# Computed single-residue edits to a minibinder for a stress responsive A/B barrel domain protein

The target is a stress responsive A/B barrel domain protein, and the binder is a 93-residue minibinder.

Target sequence: MFTHIVLFKVKESTKENLEFLKKTLLSMEGNIKELKELEVGIDVIRSDRSYDVAIITRFDTKEDYLAYDVDEFHVERVKKVIGPYIEVSKTIDF

Starting binder sequence: MTLRERARAVNLRAPEFILAFLEVGAFDDPEVSRTFDAIVGHVTAIPALLRDPGADPDELRRQAREQRATLRQAAPLLRRVRAEKRRASGESQ

A model of the two together, with the target as the first chain:
Amino acid sequence: MFTHIVLFKVKESTKENLEFLKKTLLSMEGNIKELKELEVGIDVIRSDRSYDVAIITRFDTKEDYLAYDVDEFHVERVKKVIGPYIEVSKTIDF
Amino acid sequence: MTLRERARAVNLRAPEFILAFLEVGAFDDPEVSRTFDAIVGHVTAIPALLRDPGADPDELRRQAREQRATLRQAAPLLRRVRAEKRRASGESQ
């Protein structure tokens, strides 16, 4: 199992923008065969250390994650849509 | 309204269309792919121009006009694709 987690800070963190980002990320459900688990959350604590949105993705293997990383739906339909909203992204993989 | 206010207002309508296309899919249809890409291109470019006080007002005007035209065309396209998807499923519920 391979886990890819991303934390986003959003340029303008309005309720509308956060909801749009969450729905856009969730649209990958059922559209990318390598993607086995998908979770998206909006931060509810809102501390100085908080990010705004988190995505957790799981794959059977690292190779499946690499296929997901270049997948057309992921890149062209999701990544390009959310990118302009993102100020900071940080990742961890395990 | 000012040019900047009009451009912002037009672009605020784009998210609902983007989500609708993501829900429907059908990106193998070139008209769907082209329309989606155009909406996304304008939804990214307009905020960048709005954040830049020195942005070319002619470029902002062009982006807003093109986005408005694209969104106007997107509504009937979504209706058609949804109808096609219902027929493909064999259900008319």

Every structure and every outcome below is a model-based prediction, and none has been tested experimentally.

## 1. L22A

The first parent is the starting design. L22, in the binder's helix 1, packs on the target's T24, S27, F73 and R77. The edit trims this branched apolar side chain to a single methyl group.

The design scores far below the parent, which is kept. The model does not place the edited complex reliably, so contacts for A22 cannot be read. The loss is consistent with alanine being too small to fill the space that leucine occupies among these four residues.

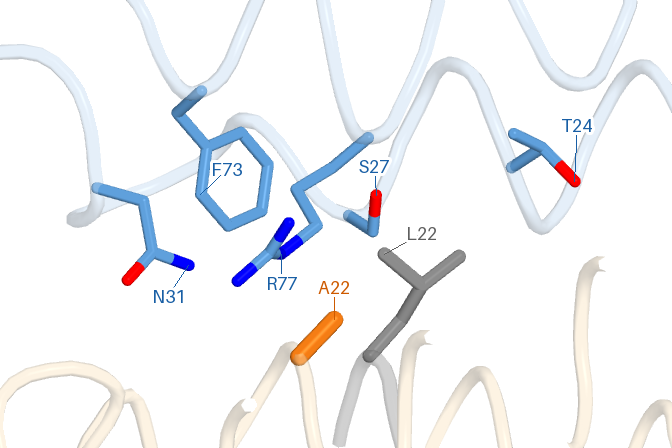
Close-up of L22A, with the old side chain in gray, the new one in orange and the target's T24, S27, N31, F73 and R77 in blue. These views use one predicted model apiece and draw its polar contacts as dashes; the discussion ignores those that don't recur across predictions.

## 2. Q67L

Q67 lies in the binder's helix 3 and has no steady contact with the target. The edit exchanges a polar amide for an apolar side chain of similar length.

This design ranks better than the parent. L67 makes no steady target contact either, so the interface does not explain the gain; an effect within the binder itself is possible but not shown. Q67L is carried forward, and the design becomes the new parent.

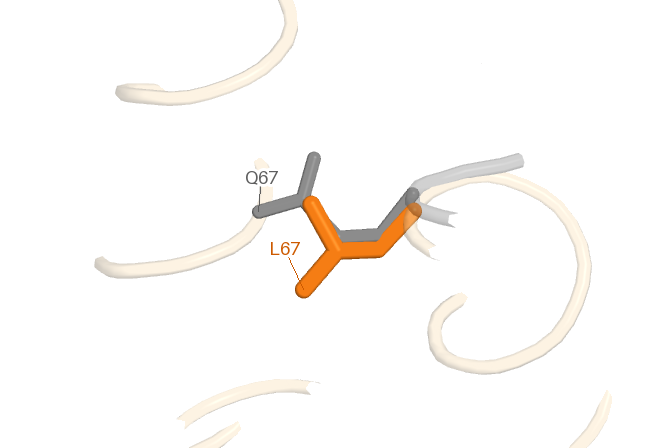
Close-up of Q67L, where no target residue is close enough to be drawn.

## 3. A88R

A88, also in helix 3, sits away from the target. The edit puts a long, positively charged side chain where there was only a methyl group.

The score is about level with the parent's, and the edit is not kept. R88 finds no steady partner on the target, which fits a position that lies outside the interface.

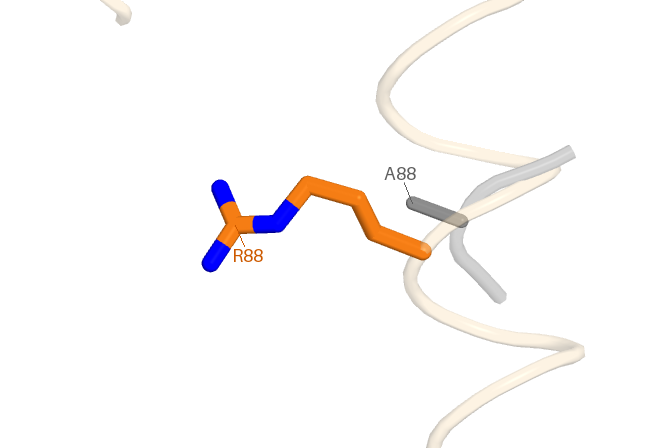
Close-up of A88R, where no target residue is close enough to be drawn.

## 4. F36I

F36, in the binder's helix 2, packs its aromatic ring on the target's R77 and V81. Isoleucine keeps the apolar character but is smaller and has no ring.

The design is far inferior by the score, and F36 stays in the parent. I36 has only a marginal contact with V81 and none with R77. Nearby, the binder's D37 exchanges its salt bridge with R77 for one with K80, while V43 gains packing on P84. Those gains do not offset the loss, probably because isoleucine cannot replace the broad face of the ring.

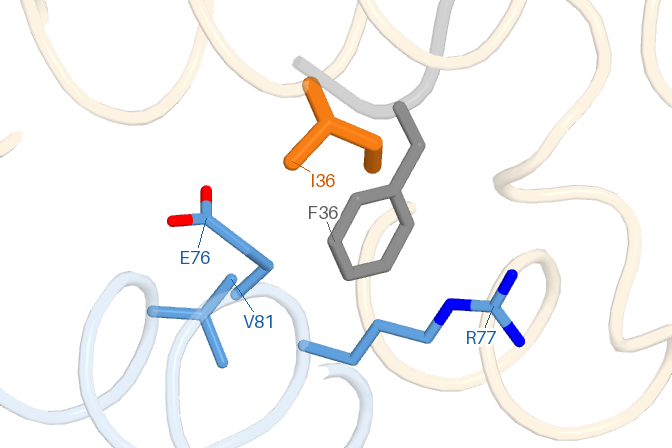
Close-up of F36I, with the target's E76, R77 and V81.

## 5. F27D

F27 sits in the loop between the binder's helices 1 and 2, packed on the target's F73 and R77. The edit replaces the ring with a short, negatively charged side chain.

It ranks far worse than the parent and is dropped. Although R77 is positively charged, D27 makes no steady contact with it or with F73. D37 again pairs with K80 instead of R77. The likely cost is the lost apolar surface, since a small charged group offers F73 little to pack against.

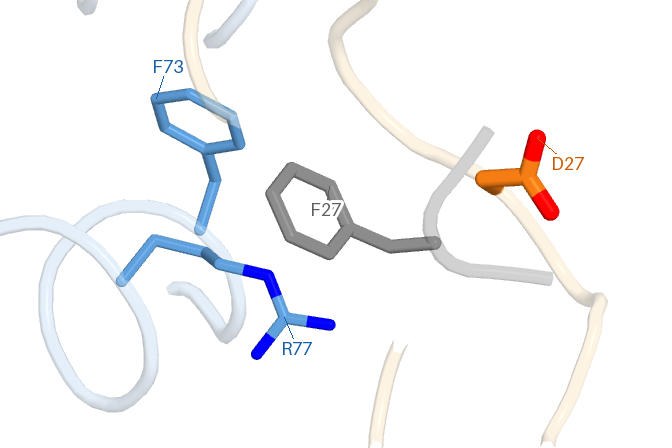
Close-up of F27D, with the target's F73 and R77.

## 6. L22M

This edit returns to L22, still packed on the target's T24, S27, F73 and R77. Methionine is also apolar and of comparable bulk, but it is unbranched and more flexible.

The score falls far below the parent's, so leucine remains. M22 keeps T24 and S27 and reaches V81, but its packing on F73 and R77 is gone. Apolar bulk alone therefore seems insufficient here; the shape of the side chain appears to matter too.

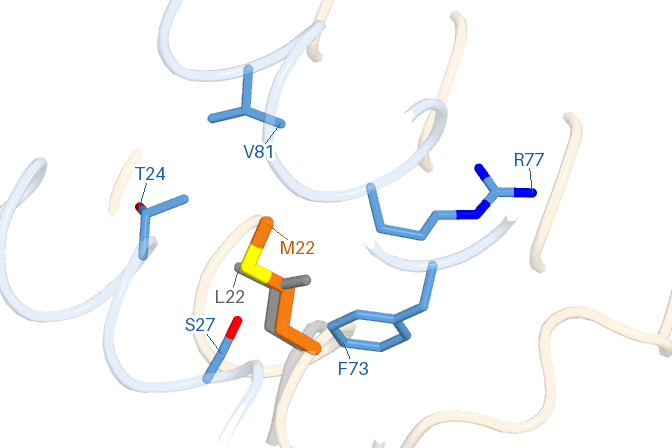
Close-up of L22M, with the target's T24, S27, F73, R77 and V81.

## 7. L22V

At the same helix 1 position, with the same four target neighbors, valine keeps a branched apolar side chain but makes it shorter.

The design is far inferior to the parent, which does not change. Its predicted placement is too uncertain for the contacts of V22 to be interpreted. A shorter reach toward the target is a plausible cause, though this model cannot confirm it.

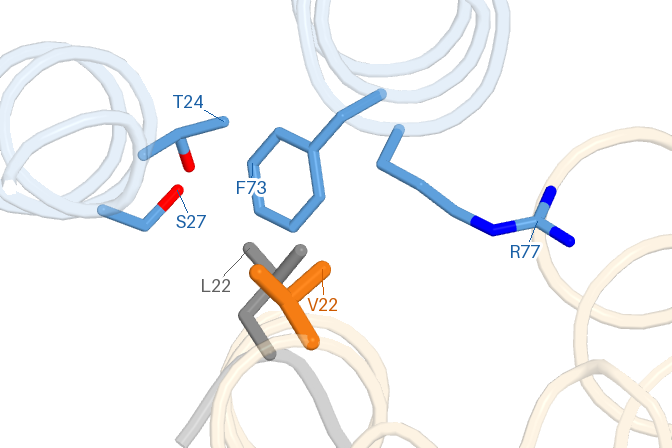
Close-up of L22V, with the target's T24, S27, F73 and R77.

## 8. P15Q

P15 lies near the start of the binder's helix 1 and packs on the target's F20. Glutamine brings a longer side chain with a polar amide at its end.

The design is superior by the score. Q15 still packs on F20 and adds hydrogen bonds to the target's N17 and Y85. Elsewhere, the binder's L12 packs on E16, S33 hydrogen-bonds to R77, and V43 packs on Y85. The amide's added polar contacts probably contribute, but the other shifts may as well. P15Q joins Q67L in the new parent.

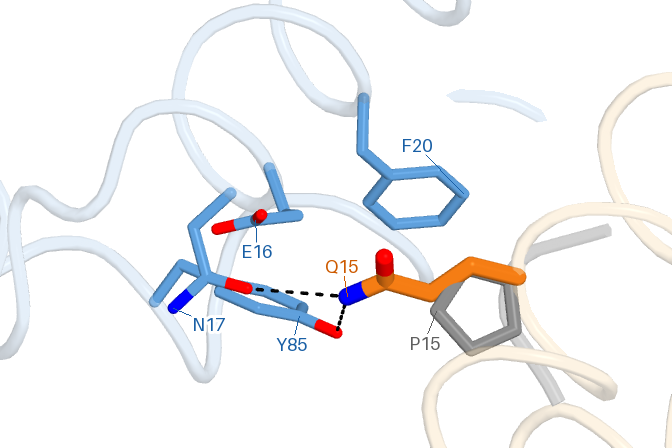
Close-up of P15Q, with the target's E16, N17, F20 and Y85.

## 9. P76V

P76, in helix 3, has no steady contact with the target. The edit swaps the rigid proline ring for a branched apolar side chain.

There is no meaningful change in score, and the parent keeps P76. V76 does not touch the target steadily either, in line with a position remote from the interface.

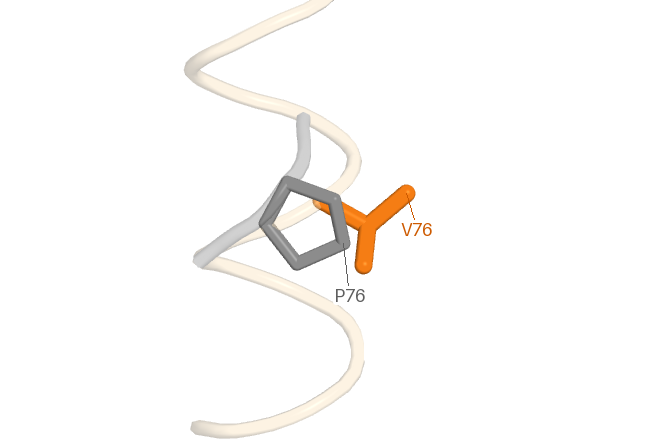
Close-up of P76V, where no target residue is close enough to be drawn.

## 10. L22I

L22 keeps its packing on the target's T24, S27, F73 and R77 in the new parent. Isoleucine has the same number of carbons as leucine, but branches closer to the backbone.

The edit scores below the parent and is set aside. I22 remains near all four target residues, but each contact is only marginal. With size held constant, the different branching is the likely reason for the poorer fit.

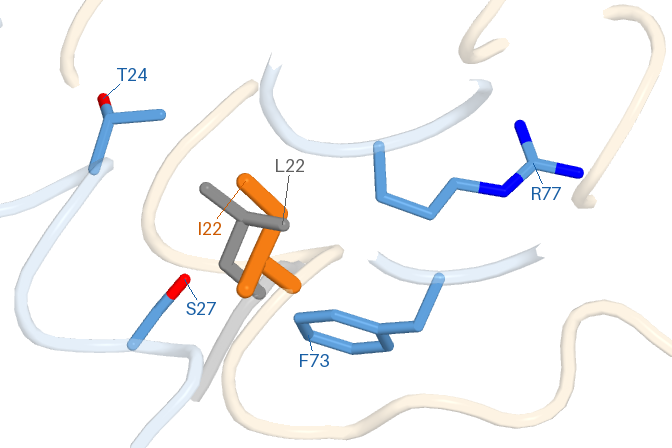
Close-up of L22I, with the target's T24, S27, F73 and R77.

## 11. L22V

The valine edit is made again, this time on the parent that carries Q67L + P15Q. The old leucine's four target contacts are unchanged.

It ranks worse than this parent too, so L22 is retained. Here the contacts can be read: V22 packs only on S27, losing T24, F73 and R77. That agrees with valine being too short to cover the whole site.

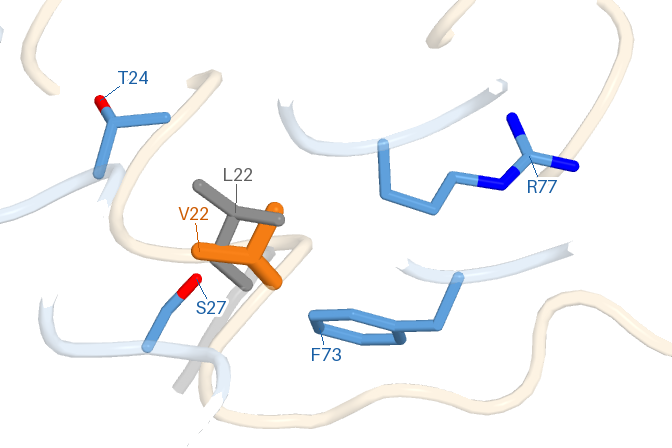
Close-up of L22V on the later parent, with the target's T24, S27, F73 and R77.

## 12. V40Y

V40, in helix 2, packs on the target's V81. Tyrosine is much larger, adding an aromatic ring and a hydroxyl group.

Despite added contacts, the design scores below the parent and is not adopted. Y40 packs on K80 as well as V81 and hydrogen-bonds to the backbone of K80. The contacts do not account for the drop; the extra bulk may carry a cost they do not show.

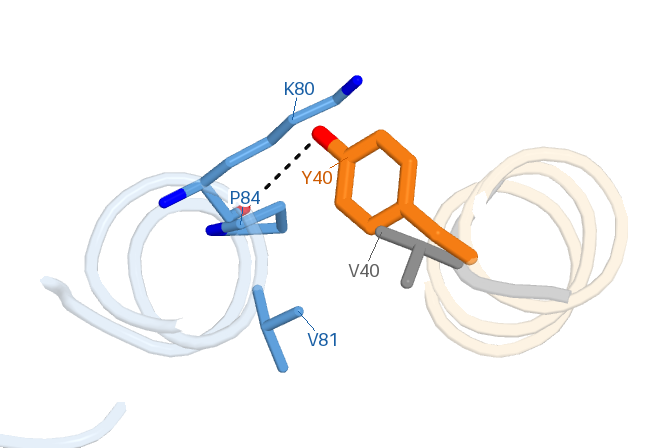
Close-up of V40Y, with the target's K80, V81 and P84.

## 13. D37N

D37, in helix 2, forms a salt bridge with the target's R77. Asparagine is nearly the same size but carries no charge.

The two designs score about the same, and D37 stays. N37 replaces the salt bridge with a hydrogen bond to R77. A polar partner for R77 may be enough here, with or without the full negative charge.

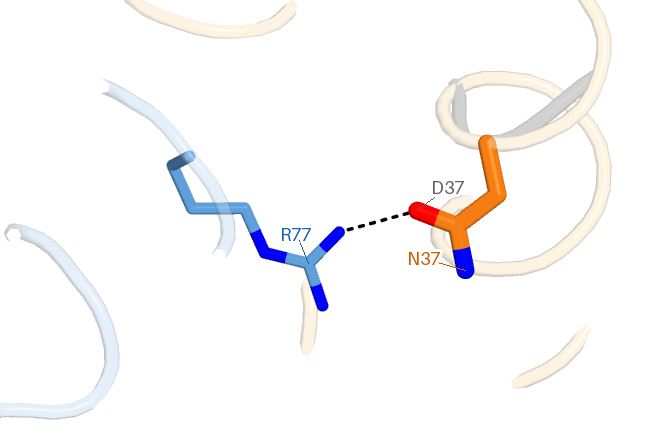
Close-up of D37N, with the target's R77.

## 14. A20G

A20, in helix 1, makes no steady target contact. The edit removes its methyl group, and glycine generally makes a helix more flexible.

The score barely moves, and the parent is unchanged. G20 has no steady target contact, so the interface offers no reason to expect a large effect.

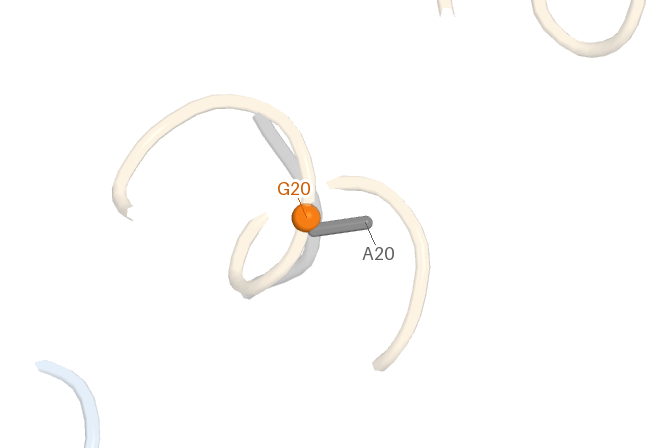
Close-up of A20G, where no target residue is close enough to be drawn.

## 15. F36L

F36 still packs on the target's R77 and V81. Leucine, like the isoleucine tried earlier, is apolar but lacks a ring.

This design ranks far worse than the parent, and phenylalanine is kept. L36 holds its packing on R77 but loses V81. Both ringless replacements give up part of the contact, which suggests that the aromatic side chain is needed to cover the two residues together.

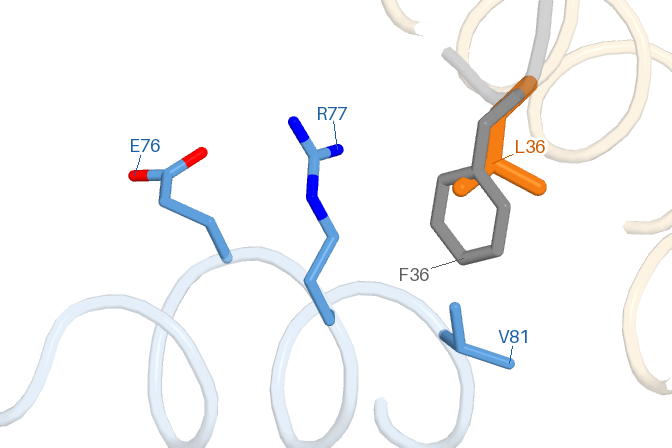
Close-up of F36L, with the target's E76, R77 and V81.

## 16. S33I

S33, at the beginning of helix 2, hydrogen-bonds to the target's R77 in the current parent. Isoleucine gives up that polar group for a larger apolar side chain.

The result is on a par with the parent, and the edit is not carried forward. I33 only grazes R77. The hydrogen bond from S33 therefore seems to add little on its own to the predicted result.

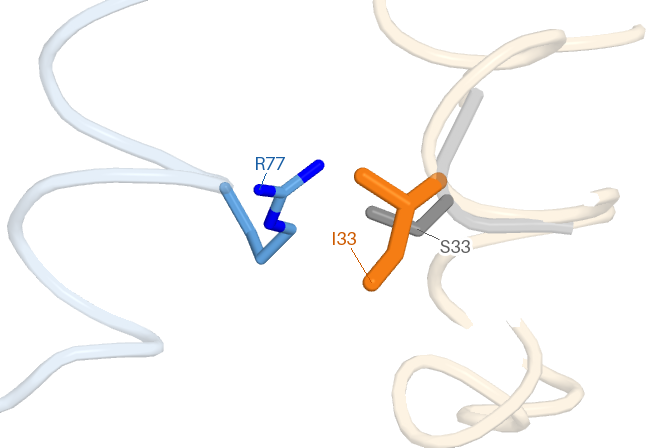
Close-up of S33I, with the target's R77.

## 17. F36Y

The next edit at F36, which packs on the target's R77 and V81, retains the ring and adds a hydroxyl group.

Its score is essentially equal to the parent's, so F36 stays. Y36 packs on the same two residues and gains a hydrogen bond to the backbone of R77, while S33 loses its hydrogen bond to R77. Keeping the ring probably preserves the main contact.

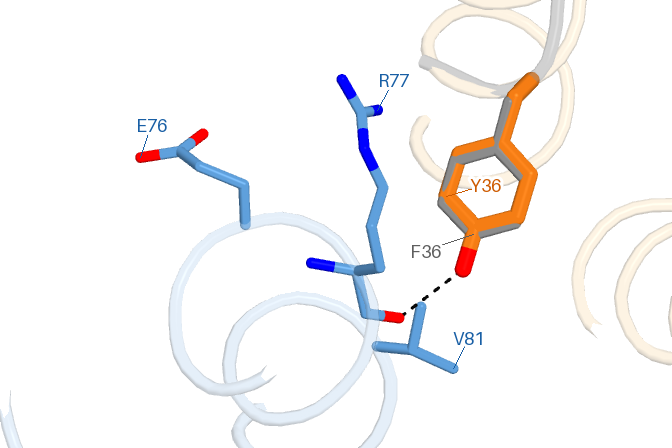
Close-up of F36Y, with the target's E76, R77 and V81.

## 18. F27Q

F27 packs on the target's F73 and R77 from the binder's loop. Glutamine is long enough to reach them, but is polar and not aromatic.

The edit is inferior by the score, and F27 remains. Q27 still packs on both residues, so the list of contacts alone does not explain the loss. A polar amide is probably a poorer match than a ring for the aromatic F73.

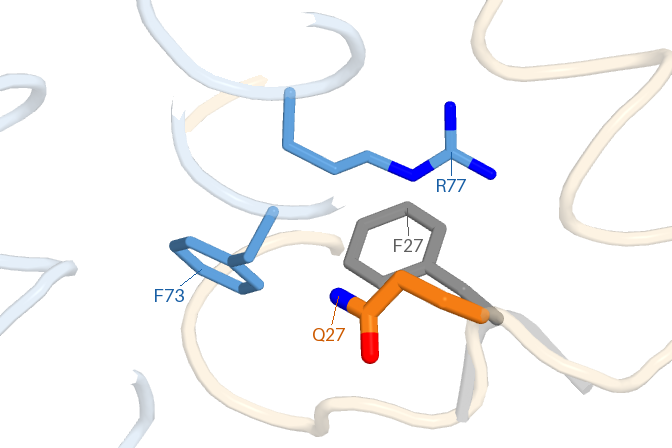
Close-up of F27Q, with the target's F73 and R77.

## 19. P47L

P47, in helix 2, has no steady contact with the target. Leucine offers a longer, more flexible apolar side chain.

The design ranks better than the parent. L47 packs on the target's P84 and Y85, probably adding useful apolar contact. The binder's R51 also gains a salt bridge with E12 and a hydrogen bond to the backbone of P84, while V43 loses its packing on Y85. P47L is carried forward.

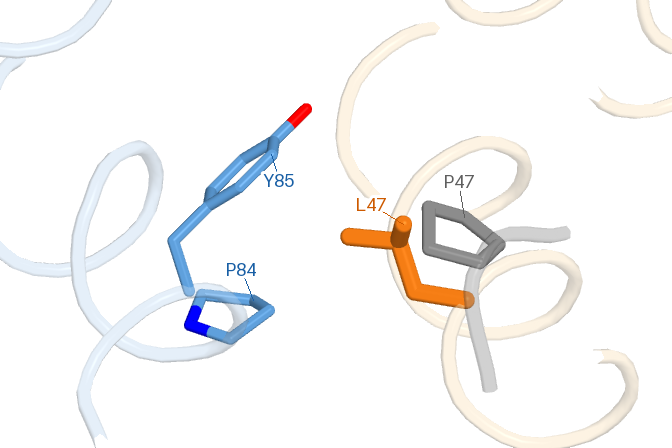
Close-up of P47L, with the target's P84 and Y85.

## The final design and what this target wants

The best design overall carries Q67L + P15Q + P47L, and it scores far above the starting design.

Final binder sequence: MTLRERARAVNLRAQEFILAFLEVGAFDDPEVSRTFDAIVGHVTAILALLRDPGADPDELRRQARELRATLRQAAPLLRRVRAEKRRASGESQ

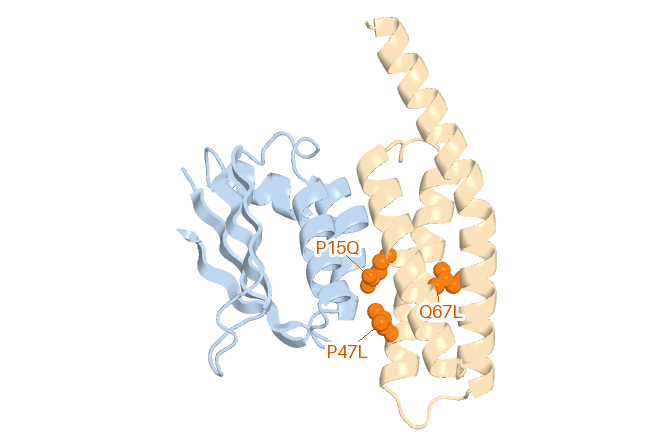
The whole final complex, with the target in pale blue, the binder in pale orange and the side chains that differ from the start as orange spheres.

The predictions favor an apolar core built from helix 1, the following loop and helix 2. At position 22, leucine is preferred against T24, S27, F73 and R77: alanine, valine, isoleucine and methionine all score lower. Position 36 favors an aromatic ring over R77 and V81, with phenylalanine and tyrosine about equal and leucine and isoleucine far worse. Position 27 favors phenylalanine beside F73 and R77; glutamine is worse and aspartate far worse.

Around this core, a long polar side chain at 15 looks useful near F20, N17 and Y85, and an apolar one at 47 suits P84 and Y85. Neither gain can be assigned to a single contact, because neighboring contacts shift as well. Position 37 can face R77 with either aspartate or asparagine. At 40, valine is preferred to the much larger tyrosine. I18, L19 and T44 also touch the target in the final model, but no edit tests them.

The predictions advise against shrinking or reshaping L22, removing the ring at 36, or placing a polar side chain at 27. They also caution against counting contacts alone, since V40Y gains some and still ranks worse. Away from the interface, edits at 20, 76 and 88 change little, while Q67L helps for reasons the contacts do not reveal.